# Side-chain replacements in a nanobody against dihydrolipoamide succinyltransferase

The nanobody covered a stretch of β-strand and neighbouring loops on its target, the 2-oxoglutarate dehydrogenase E2 component (dihydrolipoamide succinyltransferase) from Nitrobacteraceae. All structures and binding effects described here were computed, and none was measured in a laboratory.

Target sequence: MITQIHVPTISNAGPKLSVGRWFKRVGDPVTVQEPLVEIETDNVTHEIHAPVTGVLSQISVKAGASVECGMVLGNISLF

Starting nanobody: QVQLVESGGGLVQTGGSLRLSCAASGRLSPNAYLGWFRQAPGKEREFVSSIGRSELSIFYANSVKGRFTISRDNAKNTVYLQMNSLKAEDTAVYYCAALKYPGYFPFNSEGVDYWGQGTQVTVSS

Here is the predicted structure of the unmutated complex.
């Protein structure tokens, strides 16, 4: 079973977004609520935390890449 | 009607730490974000940090990223701001806030439904 990590969707036009850094690598165990990845704007950083416990099985968007609301960033596989 | 009550402010030396607390009472929207703004003398209130009810989305102003950590205890309806490596520029009144629009919406005072009374943080060298 796979759980997707995505940029949260918001209802209004937002600033340009990019991936700041990943706190984990593919294959690393992750625990629910653990920090996974940063999304950056000019003034504010959004920390996205793990929604479930499992293994970070895929990173779809690497650090530095531009992203938009709703984009999938990667996957967590349940044990 | 929502009330927000801050505590934990005080005087601290540069490099020191403080932990602010904000207890929320009343009915908050299930989607409400809780967070912190600050206002230095002669300046406008500025966004510091916010956290969603699920605790999976956390936002930091870039000026505090890596030094401040926000957390939330939903059972107590309380939000915390752990402030480390404090600098003179962090001196301000810190306000707890309940935000109208979570996410990437402009983080300014117009996006806030409810304010706390504020707690003073003073960082001296």
């Amino acid at each position: 079973m796979i759980t997707q990590i995505h940029v949260p969707t918001i209802s209004n036009a937002g600033p340009k977004l990019s991936v700041g850094r990943w706190f984990k690598r593919v294959g690393d165990p992750v625990t629910v609520q653990e920090p996974l990845v940063e999304i950056e704007t000019d003034n504010v950083t959004h920390e996205i935390h793990a929604p479930v416990t499992g293994v970070l099985s895929q990173i779809s968007v690497k650090a530095g890449a531009s992203v938009e609301c709703g984009m999938v960033l990667g996957n967590i596989s349940l044990f | 009607q929502v009330q927000l009550v801050e505590s934990g402010g005080g005087l601290v030396q540069t490099g020191g730490s403080l932990r602010l607390s904000c207890a929320a009472s009343g009915r908050l929207s299930p989607n409400a974000y809780l967070g912190w703004f600050r206002q230095a003398p002669g300046k406008e209130r500025e966004f510091v940090s916010s956290i969603g009810r699920s605790e999976l989305s956390i936002f930091y102003a870039n000026s505090v990223k890596g030094r401040f950590t926000i957390s939330r205890d939903n059972a107590k309806n309380t939000v915390y701001l752990q402030m480390n490596s404090l600098k003179a520029e962090d001196t301000a009144v810190y306000y707890c806030a309940a935000l109208k629009y979570p996410g990437y919406f402009p983080f300014n005072s117009e996006g806030v439904d409810y304010w706390g009374q504020g707690t003073q943080v003073t960082v001296s060298s």

Numbering runs sequentially along each chain, without an antibody scheme. Initially, the binder's CDR2 and adjacent framework lay along target residues 43–49, with CDR3 alongside.

## 1. Y104D+F105Y

In CDR3, Y104 packed against target L17, I39 and H46 and hydrogen-bonded to H46, while F105 grazed target I10 and N12. The predicted outcome of replacing both was a large decline in binding, and the starting design was kept.

D104 only brushed target S11, and Y105 rested on target N12. Trading a well-packed ring for a short, charged side chain may have been costly, although the replacements were not separated here.

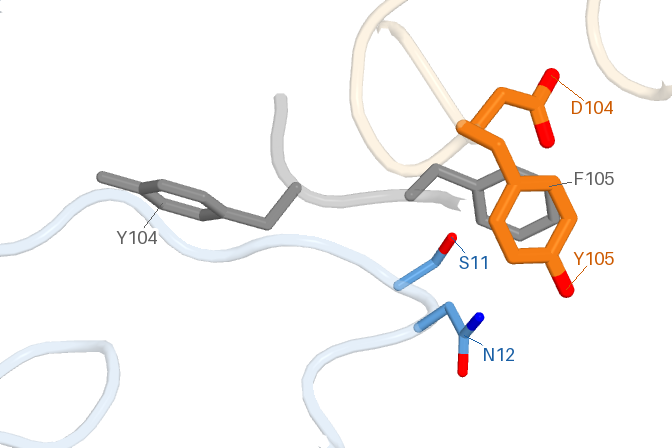
Y104D+F105Y near target S11 and N12, with the old binder overlaid on the new pose, old side chains gray, new ones orange and target residues blue. Dashes in these pictures mark polar contacts in a single prediction; the discussion ignores those that don't recur across predictions.

## 2. I58A

I58, in CDR2, formed a backbone hydrogen bond with target E47 and packed against target H49. The I58A variant's affinity was estimated to be lower than that of the starting design, which was retained.

The backbone bond survived, but the packing did not. A methyl group was probably too short to cover the histidine ring.

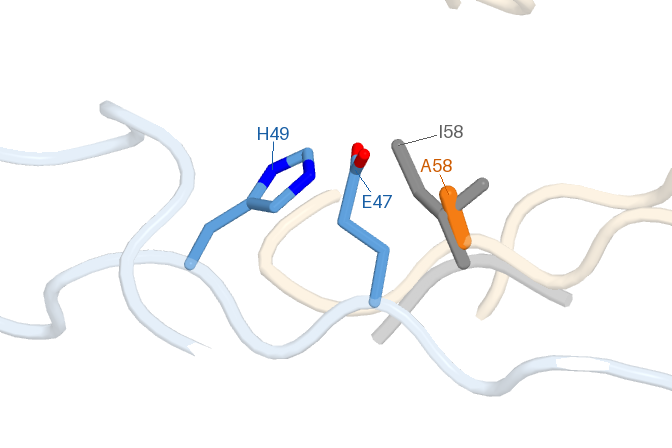
I58A beside target E47 and H49.

## 3. S57D

S57, in CDR2, hydrogen-bonded to target H46 and packed against it. Bearing S57D, the binder was predicted to bind more strongly, and it became the best design so far.

D57 made the same contacts. A carboxylate may be a stronger partner for histidine than a hydroxyl, particularly if the ring is protonated.

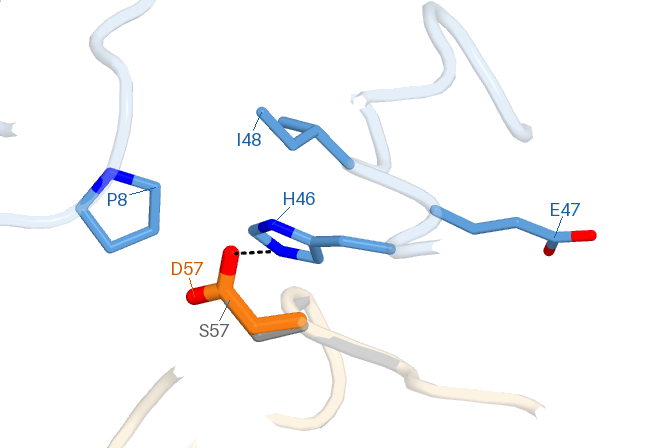
S57D with target P8, H46, E47 and I48.

## 4. Y104I

Binder Y104 now lay against target V7, P15, L17, I39, T41, H46 and C69, still hydrogen-bonding to H46. The modelled outcome of Y104I was a loss of binding, so it was dropped.

I104 packed only against target N12. Hydrophobic character alone apparently could not reproduce the tyrosine's fit.

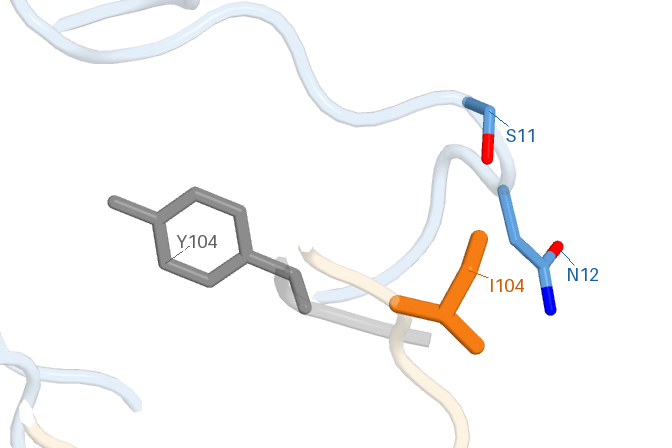
Y104I near target S11 and N12, with the old binder overlaid on the new pose.

## 5. N31D+F105Y

Neither N31 in CDR1 nor F105 in CDR3 touched the target consistently. For the N31D+F105Y variant, the interface was predicted to bind about as before, and neither replacement was kept.

D31 stayed clear of the target, while Y105 packed against target I10, N12 and P15. Binder Y104 lost its contact with target L17 and its hydrogen bond to H46, so gains and losses may have cancelled.

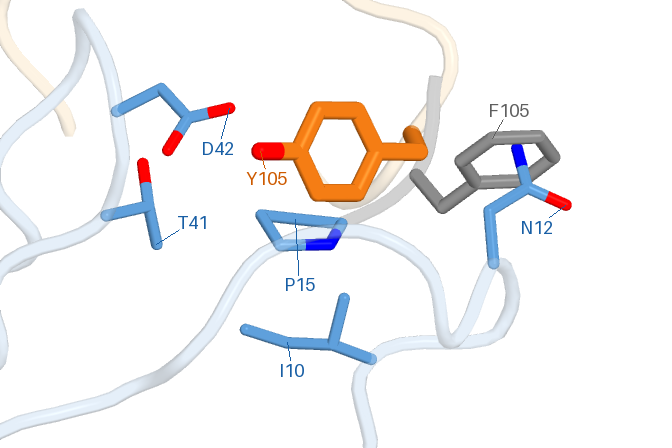
F105Y with target I10, N12, P15, T41 and D42.

## 6. S54D+E55A

In CDR2, S54 grazed target Q33, and E55 grazed target Q33 and H49. With both replaced, the computed outcome was an improvement in binding, making this the best design so far.

The backbone of D54 hydrogen-bonded to target Q33, while A55 kept only marginal contact. Moving the negative charge and shortening residue 55 may have let the loop settle closer, but neither replacement could be credited individually.

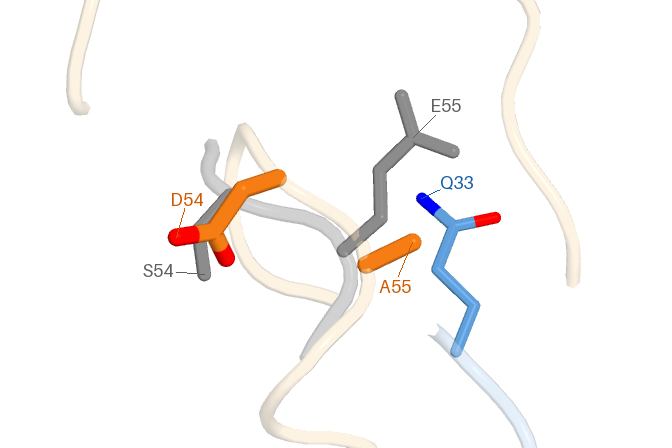
S54D+E55A beside target Q33.

## 7. I58A+P102D

Binder I58 made its backbone bond with target E47, and P102 in CDR3 lightly touched target I10. This variant's affinity was estimated to be lower than that of the best design so far, and it was discarded.

A58 kept the bond, and D102 had no lasting contact. Binder L56 lost its packing on target H49 and P51, and its hydrogen bonding to H49 changed. This loosening of CDR2 perhaps outweighed a salt bridge gained between binder K65 and target E40.

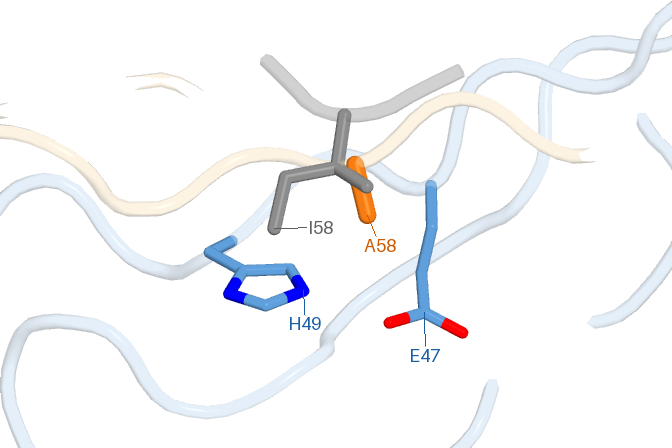
I58A beside target E47 and H49.

## 8. A55P+F59V

In CDR2, A55 brushed target Q33 and H49, and F59 packed against target V44 and H46. Bearing A55P+F59V, the binder was expected to bind much less strongly, and the pair was rejected.

V59 kept both partners, but P55 lay off the target. Binder D54 lost its bond to target Q33, and binder L56 lost its backbone bond with target H49 and its packing on P51. Proline may have distorted the loop, though the smaller side chain at 59 could also have contributed.

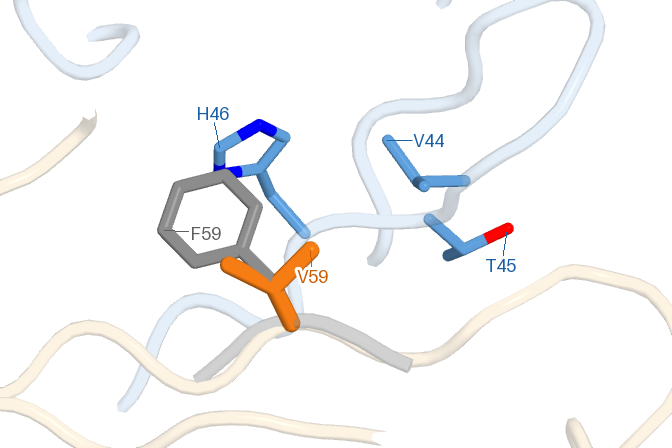
F59V with target V44, T45 and H46.

## 9. F105Y

Binder F105 had no persistent target contact at this stage. The predicted outcome of F105Y alone was essentially no change in binding, so phenylalanine stayed.

Y105 packed against target A13, a contact that seemed to add little. This suggested that Y104D accounted for most of the decline in design 1.

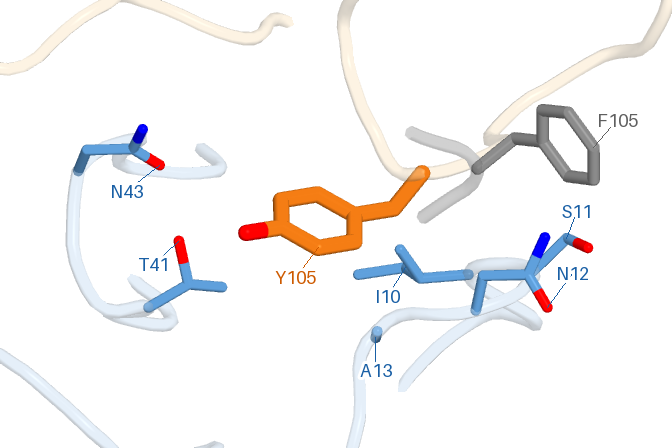
F105Y with target I10, S11, N12, A13, T41 and N43.

## 10. G52P+Y104N

G52, in CDR2, made no stable target contact, whereas binder Y104 packed against target V7, L17 and H46 and hydrogen-bonded to H46. For the G52P+Y104N variant, the interface was predicted to bind better, and it became the best design so far.

Neither new residue touched the target consistently. However, the backbone of binder A55 bonded to target H49, binder N62 bonded to the backbone of target T41, and binder K65 formed a salt bridge with target E40. Proline may have stiffened CDR2 in a favorable shape, but its effect was not isolated. The tyrosine was evidently dispensable in this combination.

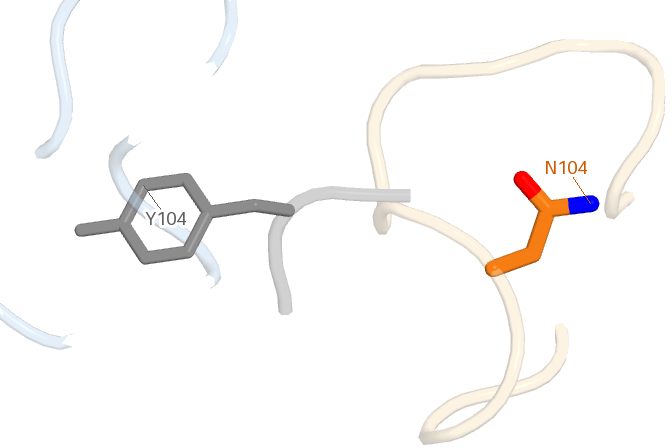
Y104N with the old binder overlaid on the new pose and no target residue close enough to be drawn.

## 11. I58A+F105Y

Binder I58 bonded to target E47 and packed against H49, while binder F105 rested on target I10. The modelled outcome of replacing both was little change in binding, and the pair was not adopted.

A58 kept only the backbone bond. Y105 packed against target I10, N12 and A13 and hydrogen-bonded to the N12 backbone, possibly offsetting the lost packing on H49.

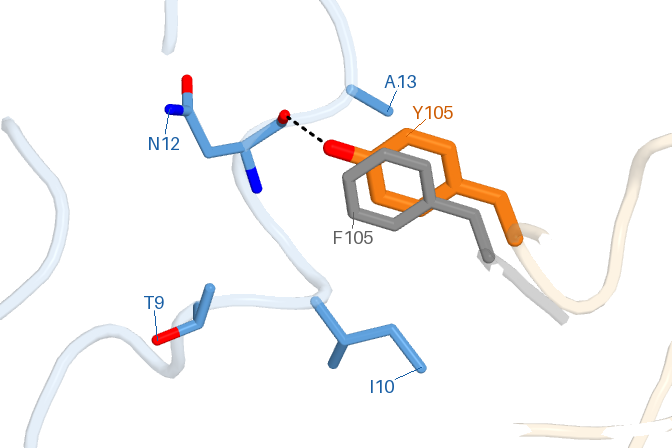
F105Y with target T9, I10, N12 and A13.

## 12. I58A+N104D

Binder I58 contacted target E47 and H49, while N104 in CDR3 had no regular partner. This variant's affinity was estimated to fall below that of the best design so far, and it was set aside.

D104 also lay off the target, and binder residues 56 and 58 both stopped packing against target H49. Uncovering that ring could explain the decline, leaving the aspartate's role uncertain.

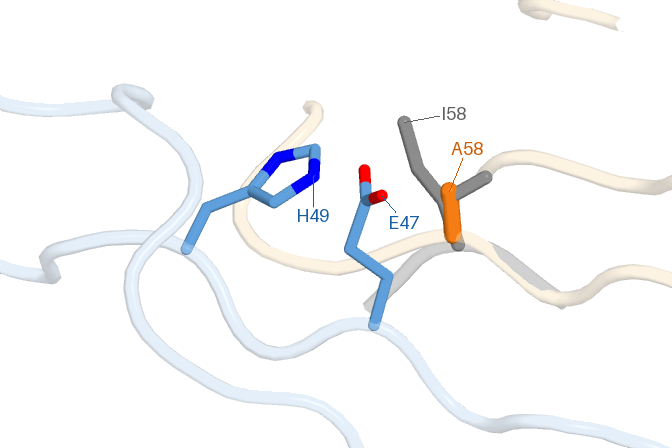
I58A beside target E47 and H49.

## 13. D57V

Binder D57 hydrogen-bonded to target H46 and packed against it. Bearing D57V, the binder was predicted to bind less strongly, so aspartate was retained.

V57 packed against target P8 instead, and binder L56 lost its packing on target H49. Valine's side chain cannot hydrogen-bond, supporting the inference that H46 favors a polar partner here.

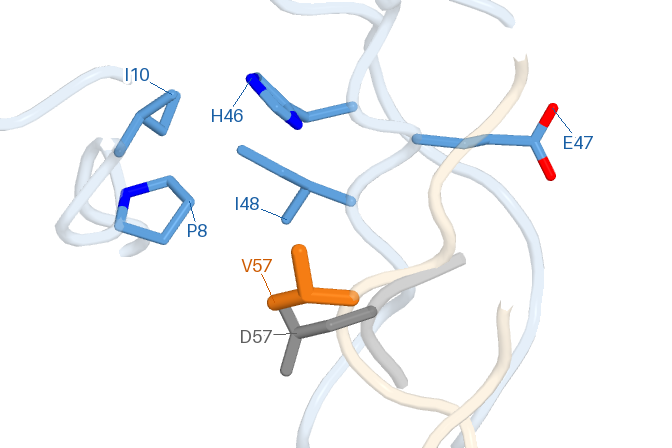
D57V with target P8, I10, H46, E47 and I48.

## 14. L56V+I58F

In CDR2, L56 packed against target Q33, H49 and P51, and I58 against H49. Their backbones bonded to target H49 and E47, respectively. The computed outcome of L56V+I58F was a large loss of binding, and neither replacement was kept.

Both backbone bonds persisted and F58 still touched target H49, but V56 packed only against target P51. Hydrogen bonds from binder D54, A55 and N62 to target Q33, H49 and T41, respectively, disappeared. A shorter side chain beside a bulkier one probably unseated the loop.

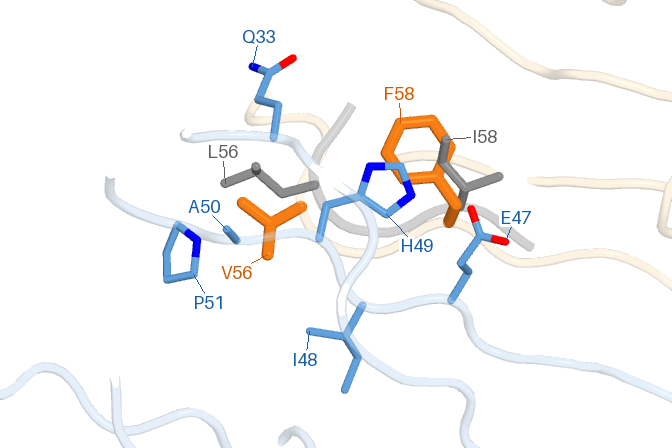
L56V+I58F with target Q33, E47, I48, H49, A50 and P51.

## 15. F105A

Binder F105 packed against target I10. For the F105A variant, the interface was predicted to bind much as before, and the replacement was not carried forward.

A105 made no lasting contact, implying that the ring had contributed little.

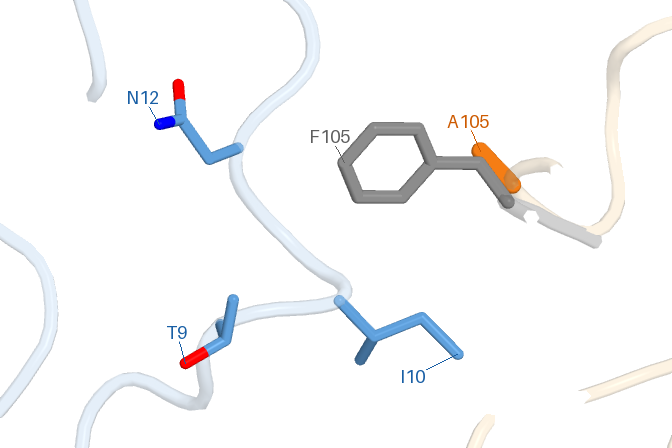
F105A near target T9, I10 and N12.

## 16. I58A+P102D

Binder I58 bonded to target E47 and packed against H49, while P102 now had no consistent contact. The predicted outcome of replacing both was a decline in binding, and the variant was discarded.

D102 stayed off the target. A58 kept its backbone bond, but binder residues 56 and 58 both lost their packing on target H49, the likeliest cause.

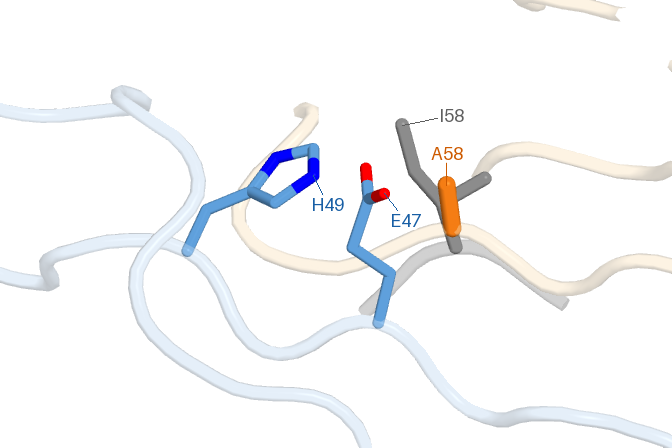
I58A beside target E47 and H49.

## The best design overall

Design 10, carrying G52P+S54D+E55A+S57D+Y104N, was the best overall. It was predicted to bind far better than the starting nanobody, with a confidently modelled interface.

Final nanobody: QVQLVESGGGLVQTGGSLRLSCAASGRLSPNAYLGWFRQAPGKEREFVSSIPRDALDIFYANSVKGRFTISRDNAKNTVYLQMNSLKAEDTAVYYCAALKYPGNFPFNSEGVDYWGQGTQVTVSS

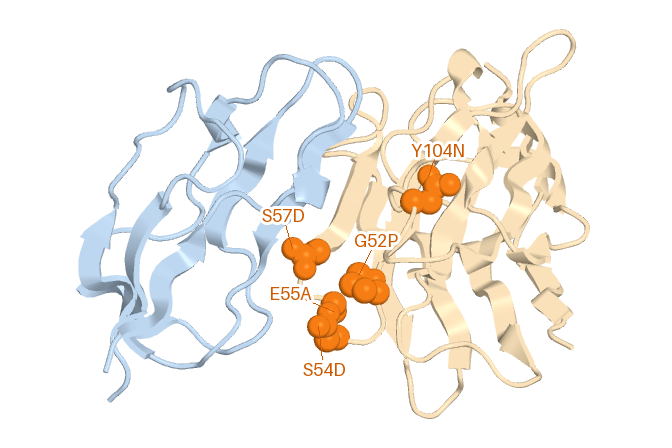
The whole final complex, with the target pale blue, the binder pale orange and side chains that differ from the start as orange spheres.

## What the predictions favor

The predictions favored a binder whose backbone pairs with the target's strand, with binder L56, I58, Y60 and N62 bonded to target H49, E47, T45 and N43, respectively. Leucine at binder position 56 and isoleucine at 58 suited target H49, and aspartate at 57 suited target H46. Binder F47, F59 and F107 covered target V44, and binder K65 paired with target E38 and E40, although of these only F59 was varied.

The pairs S54D+E55A and G52P+Y104N were favored as units. Binder position 105 tolerated phenylalanine, tyrosine or alanine, whereas 104 gave mixed results: isoleucine fared worse than tyrosine, and aspartate appeared only in weaker designs. The predictions argued against valine at 57, against alanine at 58 in most settings, and most strongly against Y104D+F105Y and the CDR2 pairs A55P+F59V and L56V+I58F.